Q: The target is 4'-phosphopantetheinyl transferase from Pseudoalteromonas, and the binder is a small protein of 89 residues.
Target sequence: MISPHTSAPVGEACVSPTVYIGRSVDNAIRSVPRLAQGLVVKQLSRTLATLALERASPTSLIRLAHTTNGQPYGEPGKGQPKVPLSISHSGPWAAVACAAHPVGIDLQVYRGFSAGAQQQIFCDKAKPISLVAQTARWSVREAYLKSFGRGLPFDLPDIAIQKYNTRGATEYGRVYTHSASLAPASYWLWHTLYFCCAVCITGDWDINPTLSFHIGK
Starting binder sequence: MKLTIEQLEVLADYVVSKMFMAAKSKSEYRKFVKNFDSDLFAENFSDFVNENPDLFDEETQEEFIKLVKARLERFEELLDGNDDFDDLF

Backbone model:
């Protein structure tokens, strides 16, 4: 008797957060004093959040709100669950992630980190890493922490990043702490010419974001 | 409203970044750059233009395609000339 065989590629359950990305144009940033330039990008991030919430529920108003710890979310009104949302900006760029699960996003224009920060945050001791790699590890760490909200302890645990695969400019894997107090998460990371962008969702997910670009100021 | 040059530059940066995201390796990206065909790109992009006539006219579309080509070539140069990007592949 020949036993039937099934090809059973077992993947993680798939989740597809919506990620809205935008960039302030240079004229809008350069036309204001340096002190006010951060307000231009913050306004862009609020515009992206409003757009994301409008598209999450086209039949009802969902307002941008914040927890007592400062974490943003979509408030849909009576009896409806809150809409998970995360906001990030760096330089002229802003990004918003909206998902059915707790989500964190961190967009970071490439930069270097001090030697002390590298030792404490990245736990790399033997080899220097590039500015691109430093920024990527920072972004994954920040997105992970944001997926839990702002109420986490200030004595941050050692965060480990386990890369499973890369495809050109994208990377995915798992992120977790050696401390038992935080749940592990899955991450998706995208590199561009100017920044990287990490999305984390707690649990064991195959994260495949839907990317939308906002053309505007 | 038609897109300004600055908005076209931002859109071109995004489009090239998505093309880079689709490449599996530096050599595959170099193939995208080498094989870039402005007329074929314009044909494949025409559906987007037709769905968004408020944002483009013929002049704006021509300028956008030039910006995309230039950015593809510049990003290839940055990948080859900057070891900070060596870790991506």
């Amino acid at each position: 008797m020949i036993s039937p065989h099934t090809s059973a590629p077992v993947g993680e359950a798939c989740v597809s957060p919506t990620v809205y990305i935008g960039r302030s144009v240079d004229n809008a940033i350069r036309s204001v004093p340096r002190l006010a330039q951060g307000l231009v990008v913050k306004q862009l991030s609020r515009t992206l959040a409003t757009l994301a919430l409008e598209r999450a529920s086209p039949t009802s108003l969902i307002r941008l709100a914040h927890t007592t710890n400062g974490q943003p979310y979509g408030e849909p009104g009576k009896g409806q669950p809150k809409v998970p949302l995360s906001i990030s900006h760096s330089g002229p760029w802003a990004a918003v992630a909206c998902a059915a699960h707790p989500v964190g996003i961190d967009l970071q224009v490439y930069r270097g980190f001090s030697a002390g920060a590298q030792q404490q945050i990245f736990c790399d001791k033997a080899k220097p890493i590039s500015l691109v790699a430093q920024t990527a590890r920072w972004s994954v760490r920040e997105a992970y922490l944001k997926s839990f909200g702002r109420g986490l302890p200030f004595d941050l645990p050692d965060i480990a990043i386990q890369k499973y695969n890369t495809r050109g400019a994208t990377e995915y894997g798992r992120v977790y702490t050696h401390s038992a107090s935080l749940a592990p998460a899955s991450y998706w990371l995208w590199h561009t010419l100017y920044f990287c962008c990490a999305v984390c969702i707690t649990g064991d997910w195959d994260i495949n974001p839907t990317l939308s670009f906002h053309i505007g100021k | 409203m038609k897109l300004t040059i600055e908005q076209l530059e931002v859109l071109a940066d995004y489009v090239v970044s998505k093309m880079f995201m689709a490449a599996k390796s530096k050599s595959e990206y170099r193939k995208f750059v080498k094989n870039f065909d402005s007329d074929l790109f314009a044909e494949n992009f025409s559906d987007f233009v037709n769905e968004n006539p408020d944002l483009f006219d013929e002049e704006t579309q021509e300028e956008f395609i030039k910006l995309v080509k230039a950015r593809l070539e510049r990003f290839e140069e940055l990948l080859d000339g900057n070891d900070d990007f060596d870790d991506l592949f």
Every structure here is computed, and whether a change helps or hurts binding is likewise a computer prediction that no measurement has confirmed. The first candidate combines F20V, in helix 1, with F89Y, at the binder's last residue. How does it fare?

A: It ranks worse than the start, which stays the best design so far. Val20 is smaller than Phe20 and has no ring, while Tyr89 adds a hydroxyl to the ring of Phe89. Neither version docks in a way the model trusts, so no contacts are available to explain the result.

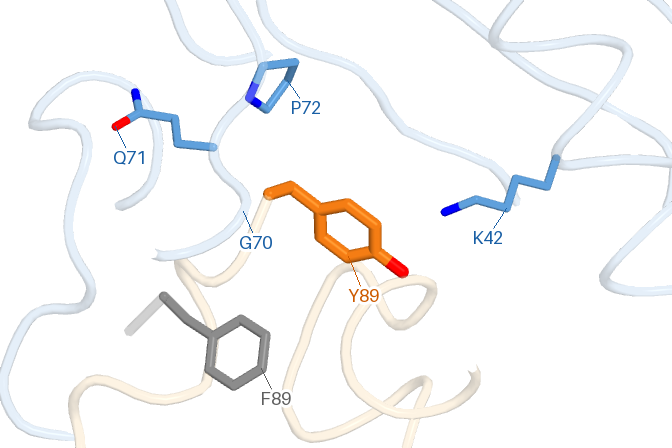
Close-up of F89Y, with the old binder laid onto the new pose: the old side chain is gray, the new one orange, and the target's Lys42, Gly70, Gln71 and Pro72 blue. Throughout, dashed lines are the polar contacts of just the one model drawn; the description keeps to bonds found in a majority of the models.

Q: The next candidate returns to the start and makes three swaps: L3M near the front end, and F85V and D87E in the tail after helix 4. What happens?

A: This candidate is expected to be a weaker binder, and the start is kept. Met3 stays hydrophobic, Val85 gives up an aromatic ring, and Glu87 keeps the negative charge on a longer side chain. The docking is again uncertain before and after, so the contacts can't say which swap matters.

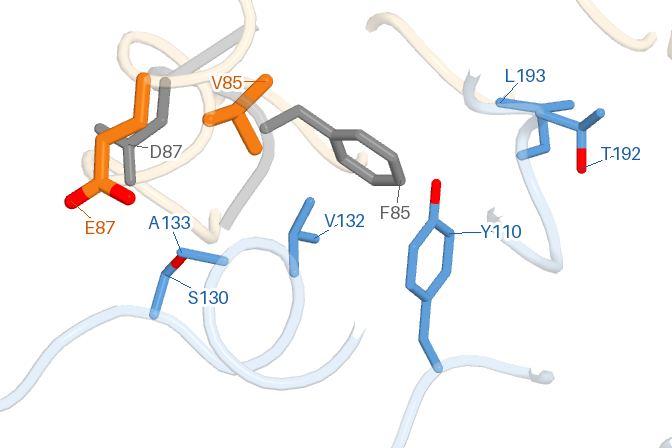
Close-up of D87E and F85V near the target's Tyr110, Ser130, Val132, Ala133, Thr192 and Leu193.

Q: What about L3R, putting a positive charge in the front loop, together with E6F, trading a negative charge for an aromatic ring early in helix 1?

A: The pair is computed to be unfavorable, so the start still stands. No trustworthy docked arrangement appears for either version. Both swaps change the side chain's charge, but nothing shows what those charges would meet on the target.

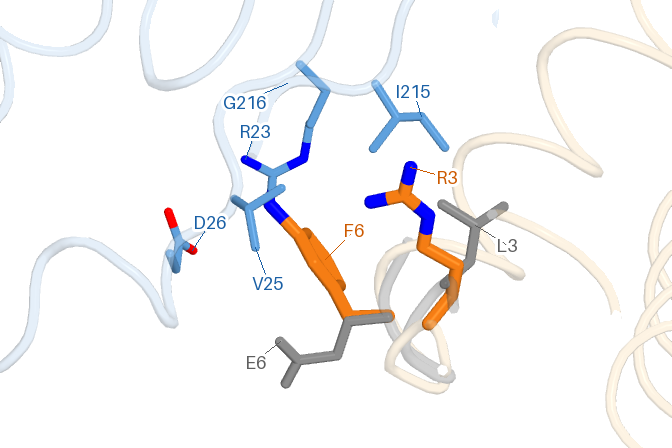
Close-up of E6F and L3R, with the old binder laid onto the new pose, near the target's Arg23, Val25, Asp26, Ile215 and Gly216.

Q: The next candidate has Y29F in helix 2, E76L in helix 4 and L88V in the tail. Does it do any better?

A: It ranks far better and becomes the best design so far, carrying all three swaps forward. The model now settles on a confident arrangement. In it, Val88 lies against the target's Ala169 and His191, while Phe29 and Leu76 show no lasting contact. Val88 may help by fitting a compact hydrophobic side chain there, but the three swaps came together and none can claim the gain.

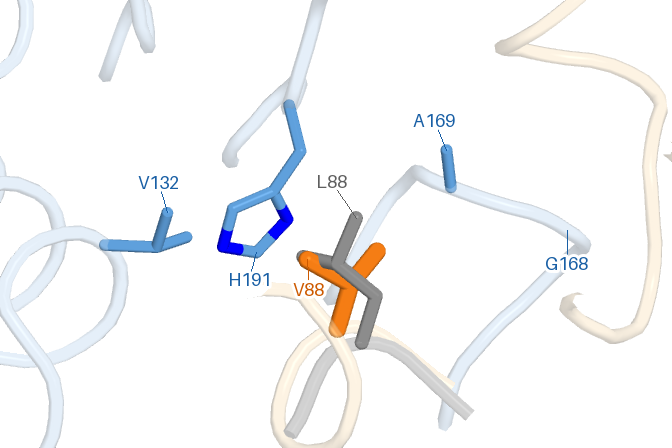
Close-up of L88V near the target's Val132, Gly168, Ala169 and His191.

Q: On that design, A23Q changes the loop after helix 1, while D84L and F89H change the tail. What is the effect?

A: The candidate ranks far worse and is dropped. Before the swaps, Ala23 grazes Gly168 and Ala169, Phe89 rests on Gly168, and Asp84 sits against Ser130, with its backbone hydrogen-bonded there. Afterward the confident docking is gone. One plausible factor is that Leu84 replaces a charged side chain with a greasy one beside polar Ser130, though the other swaps may matter as much.

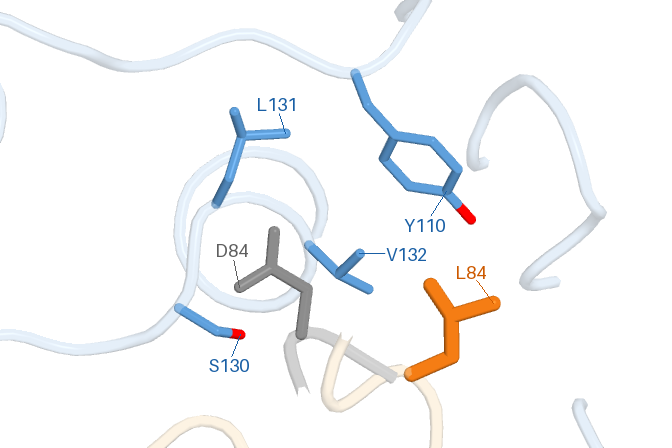
Close-up of D84L, with the variant laid onto the earlier design's pose, near the target's Tyr110, Ser130, Leu131 and Val132.

Q: Next come F20M in helix 1, R71L in helix 4 and V88L in the tail. Do these hydrophobic side chains serve as well?

A: No, this candidate is expected to be a much weaker binder, and the best design so far is unchanged. Phe20 had been packing against Ala169, His191 and Thr192, Val88 against Ala169 and His191, and Arg71 only brushing Tyr194. With all three replaced, the docking is no longer confident. Losing the ring of Phe20 may contribute, since Met is hydrophobic but not aromatic.

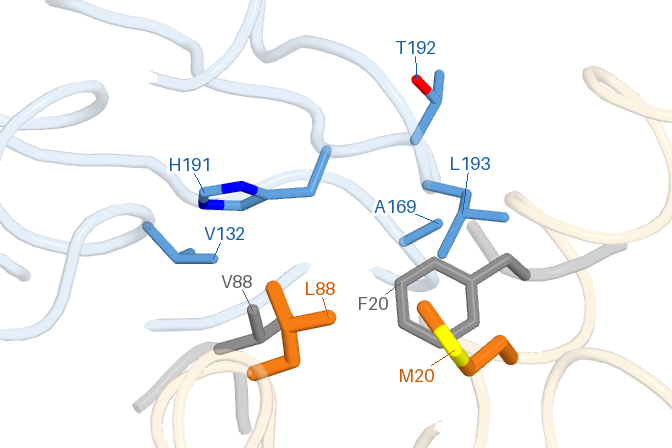
Close-up of V88L and F20M near the target's Val132, Ala169, His191, Thr192 and Leu193.

Q: How about Y14L in the middle of helix 1, with K24E reversing a charge in the loop that follows?

A: The pair ranks worse, so neither swap is kept. Tyr14 touches Trp190 and Phe213; Leu14 touches Trp93 and Phe213. Residue 24 has only slight contact either way, with Gly168 and, as Glu, also Arg167. Elsewhere, Met21, Phe75 and Phe89 gain contacts, while Leu3, Glu6 and Gln7 lose some. Leu14 lacks the ring and hydroxyl of Tyr14, which may be part of the cost.

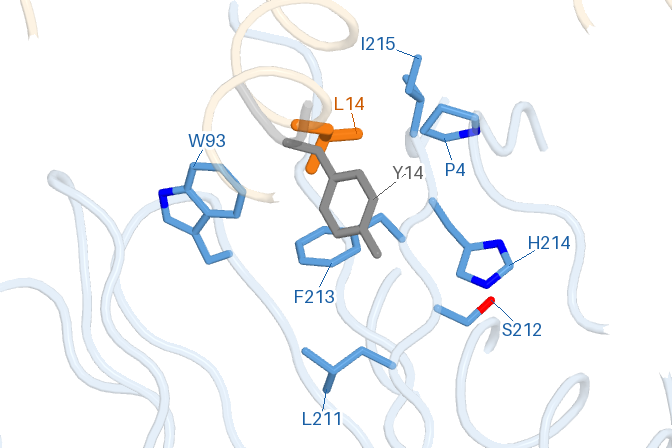
Close-up of Y14L near the target's Pro4, Trp93, Leu211, Ser212, Phe213, His214 and Ile215.

Q: The following candidate has E6L and M21Y, both in helix 1, and V88Y in the tail. What do they do?

A: Together they are computed to be strongly unfavorable. In the best design so far, Glu6 sits against Val25 and Asn27, and Val88 against Ala169 and His191. Met21 lies among Thr170, Trp188, Trp190 and Leu211, with its backbone hydrogen-bonded to that of Ala169. None of this survives with confidence. Tyr is bulkier than either Met or Val, so crowding is a possible reason.

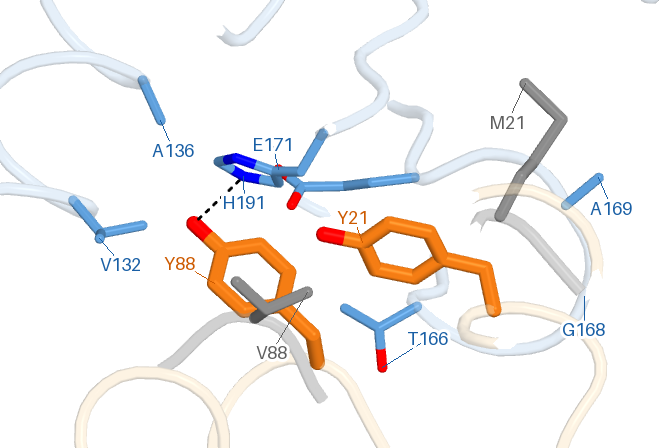
Close-up of V88Y and M21Y near the target's Val132, Ala136, Thr166, Gly168, Ala169, Glu171 and His191.

Q: Suppose the side chains at two of those positions are different: E6M and M21I, with F85T in the tail?

A: This candidate also ranks far worse, and the best design so far stays. The contacts of Glu6 and Met21 just described are lost from any confident arrangement, as is the packing of Phe85 on Tyr110 and Val132. Thr85 is small and partly polar, so it probably can't replace an aromatic ring between those two residues.

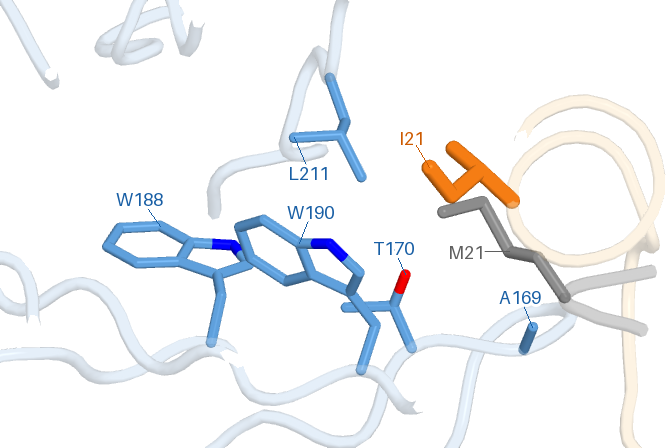
Close-up of M21I near the target's Ala169, Thr170, Trp188, Trp190 and Leu211.

Q: K24E comes back, this time with V33A in helix 2. Does the new partner change the picture?

A: This pair ranks better, and both swaps are carried forward. Their own contacts hardly explain it: residue 24 grazes Gly168 as Lys or Glu, and residue 33 has no lasting contact as Val or Ala. Elsewhere, Phe75 now reaches Tyr194 and Phe89 reaches Ala169, while Leu3 leaves Ile215. Which swap helps is unresolved.

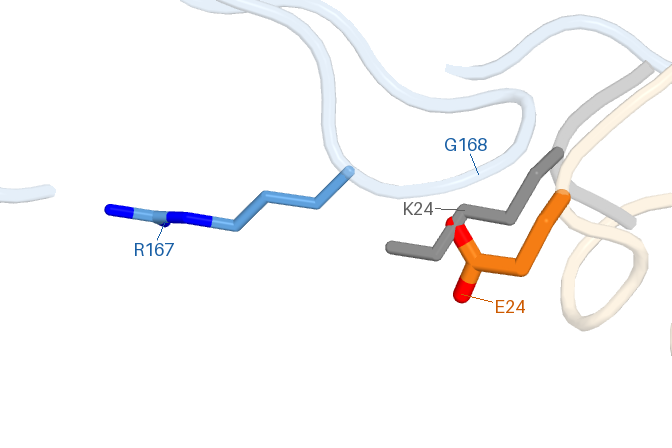
Close-up of K24E near the target's Arg167 and Gly168.

Q: Now Y14L again, with K18E in the same helix and F48L in helix 3. Where does that lead?

A: It is expected to be a far weaker binder, so none of the three is kept. Tyr14 now packs on Gly22, Trp93, Phe213 and His214, and its side chain hydrogen-bonds to the backbone of Arg23 and His214. Leu14 keeps only Trp93 and Phe213. Residue 18 touches Phe213 as Lys or Glu, and residue 48 has no lasting contact either way. The likeliest loss is Tyr14's hydrogen bonds, which Leu can't make.

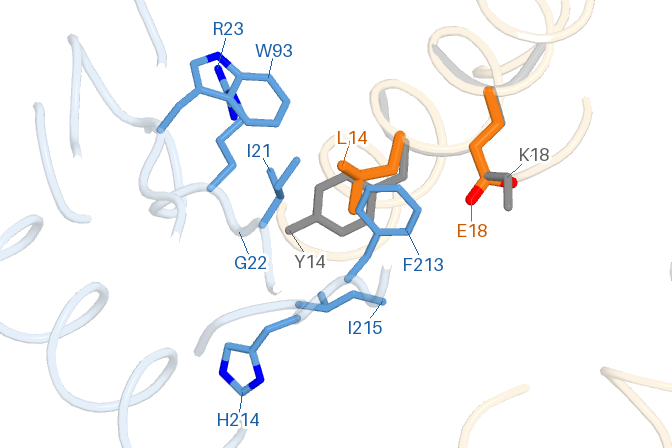
Close-up of Y14L and K18E near the target's Ile21, Gly22, Arg23, Trp93, Phe213, His214 and Ile215.

Q: What if Y14L is joined by M21Q and by E24P in the loop?

A: The candidate ranks far worse, with no dependable docking left. That puts at risk Tyr14's packing and hydrogen bonds, Met21's place among Thr170, Trp188, Trp190 and Leu211, and Glu24's light touch on Gly168. Gln21 is polar where Met21 faces mostly hydrophobic side chains, a probable mismatch.

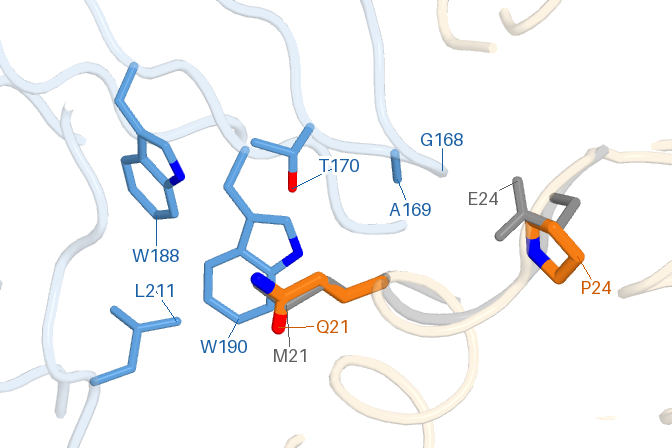
Close-up of M21Q and E24P near the target's Gly168, Ala169, Thr170, Trp188, Trp190 and Leu211.

Q: And Y14L with M21F, plus F75D in helix 4?

A: That is computed to be strongly unfavorable too. Phe75 had been packing on Leu193 and Tyr194, and its contacts, like those of Tyr14 and Met21, are no longer predicted with confidence. Phe21 stays hydrophobic, so polarity can't be its fault; its rigid ring may fit less well than flexible Met. The trio doesn't show how F75D behaves without the other two.

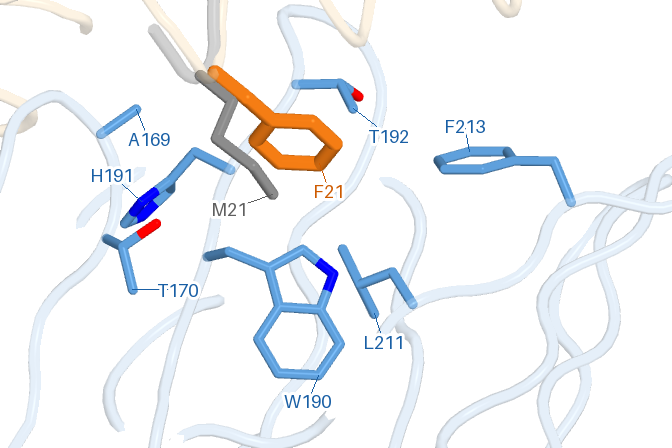
Close-up of M21F near the target's Ala169, Thr170, Trp190, His191, Thr192, Leu211 and Phe213.

Q: The next candidate pairs F20V and M21Q in helix 1 with R74Q in helix 4. How does it compare?

A: It ranks far worse, and the best design so far holds. Phe20 had been covering Ala169, His191, Thr192 and Leu193, next to Met21's own cluster, while Arg74 had no lasting contact. The confident docking disappears. Val20 offers much less hydrophobic surface than Phe20, which probably hurts, though M21Q may hurt as well.

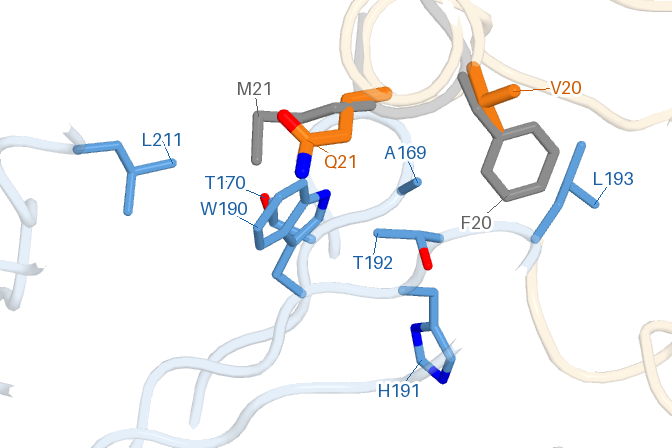
Close-up of M21Q and F20V, with the variant laid onto the earlier design's pose, near the target's Ala169, Thr170, Trp190, His191, Thr192, Leu193 and Leu211.

Q: What about D13M in helix 1 with F75I in helix 4?

A: The pair is expected to bind far more weakly. Asp13 forms a salt bridge with Arg23, hydrogen-bonds to Tyr194 and packs on Trp93, while Phe75 packs on Leu193 and Tyr194. No confident arrangement remains afterward. Met13 has no charge to pair with Arg23, a likely reason, although F75I is not ruled out.

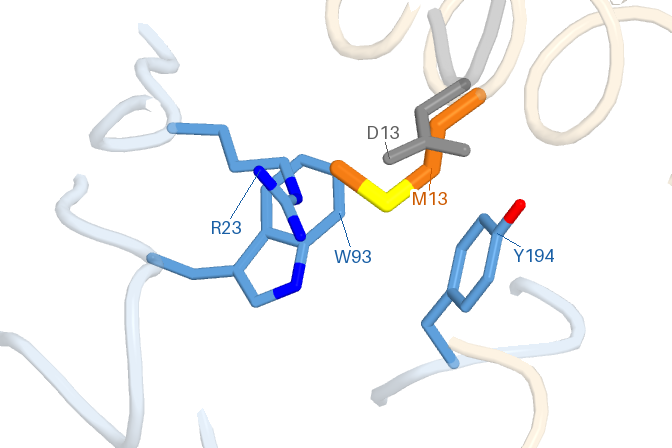
Close-up of D13M, with the variant laid onto the earlier design's pose, near the target's Arg23, Trp93 and Tyr194.

Q: Next is F75D again, with T4S in the front loop and F64A in helix 4. What is the result?

A: This one ranks better, and all three swaps join the best design so far. Asp75 still packs on Leu193 and Tyr194 and adds a hydrogen bond to Tyr194, which Phe can't make; that may be the benefit. Residues 4 and 64 have no lasting contact before or after. Met21 shifts, losing its backbone bond to Ala169 and its contact with Thr170 but gaining Thr192 and Phe213, so the credit stays shared.

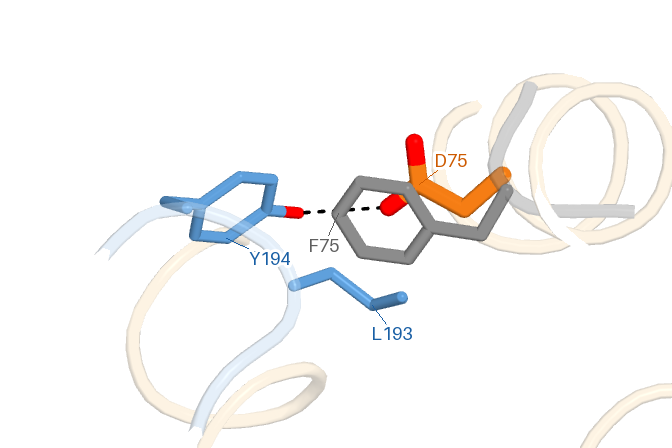
Close-up of F75D near the target's Leu193 and Tyr194.

Q: And S38A with F48L, both in helix 3?

A: The candidate ranks about the same, so the swaps are not adopted. Residue 38 has no lasting contact in either form. Phe48 packs on Phe213 and Ile215, while Leu48 keeps only Ile215. Gln7 gains a hydrogen bond to the backbone of Gly216, and Leu11 loses Ile215. Leu is still hydrophobic, which may be why so little changes.

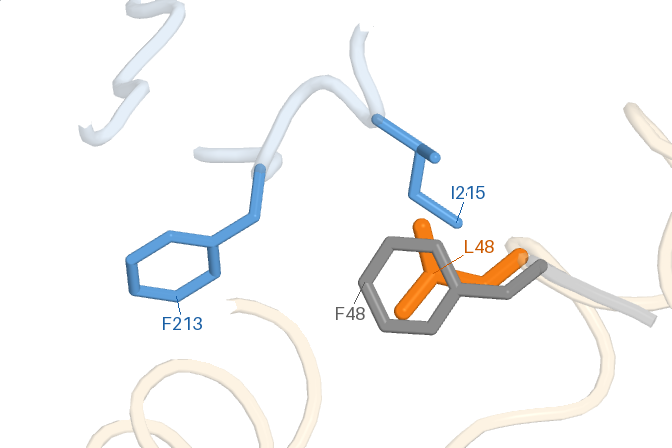
Close-up of F48L near the target's Phe213 and Ile215.

Q: Which design is best overall?

A: It is the one carrying Y29F, E76L, L88V, K24E, V33A, T4S, F64A and F75D, and it ranks far better than the start.
Final binder sequence: MKLSIEQLEVLADYVVSKMFMAAESKSEFRKFAKNFDSDLFAENFSDFVNENPDLFDEETQEEAIKLVKARLERDLELLDGNDDFDDVF

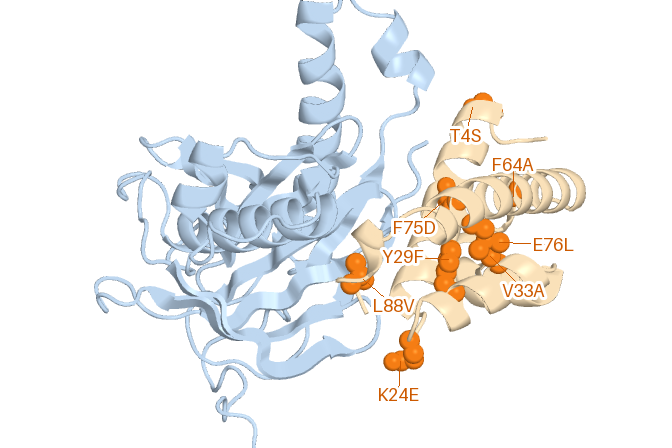
The whole final complex, with the target in pale blue, the binder in pale orange, and the side chains that differ from the start as orange spheres.

Q: What does this target want from a binder?

A: The predictions favor a helix 1 that combines hydrophobic packing with a few well-placed polar groups. Position 14 suits Tyr, which packs around Trp93 and Phe213 and hydrogen-bonds to the backbone of Arg23 and His214; every candidate with Leu there ranks worse. Position 13 wants a negative charge for Arg23. Position 20 favors a large aromatic side chain against Ala169, His191, Thr192 and Leu193, and position 21 favors Met, since candidates with Tyr, Ile, Gln or Phe there all fall far behind.

In helix 4, Asp75 can bond to Tyr194, though F75D appears in both a better and a far worse candidate. In the tail, the predictions favor Asp84 by Ser130, aromatic Phe85 by Tyr110 and Val132, compact Val88 by Ala169 and His191, and Phe89 by Gly168 and Ala169. Position 48 seems to need only a hydrophobic side chain.

What to avoid is trimming the rings at 14, 20 and 85, putting a polar side chain at 21, or removing the charge at 13. Glu9 also lies near the target's Asp26, a like-charge pairing that no candidate tests. These lessons remain tentative, because every swap was tried alongside at least one other.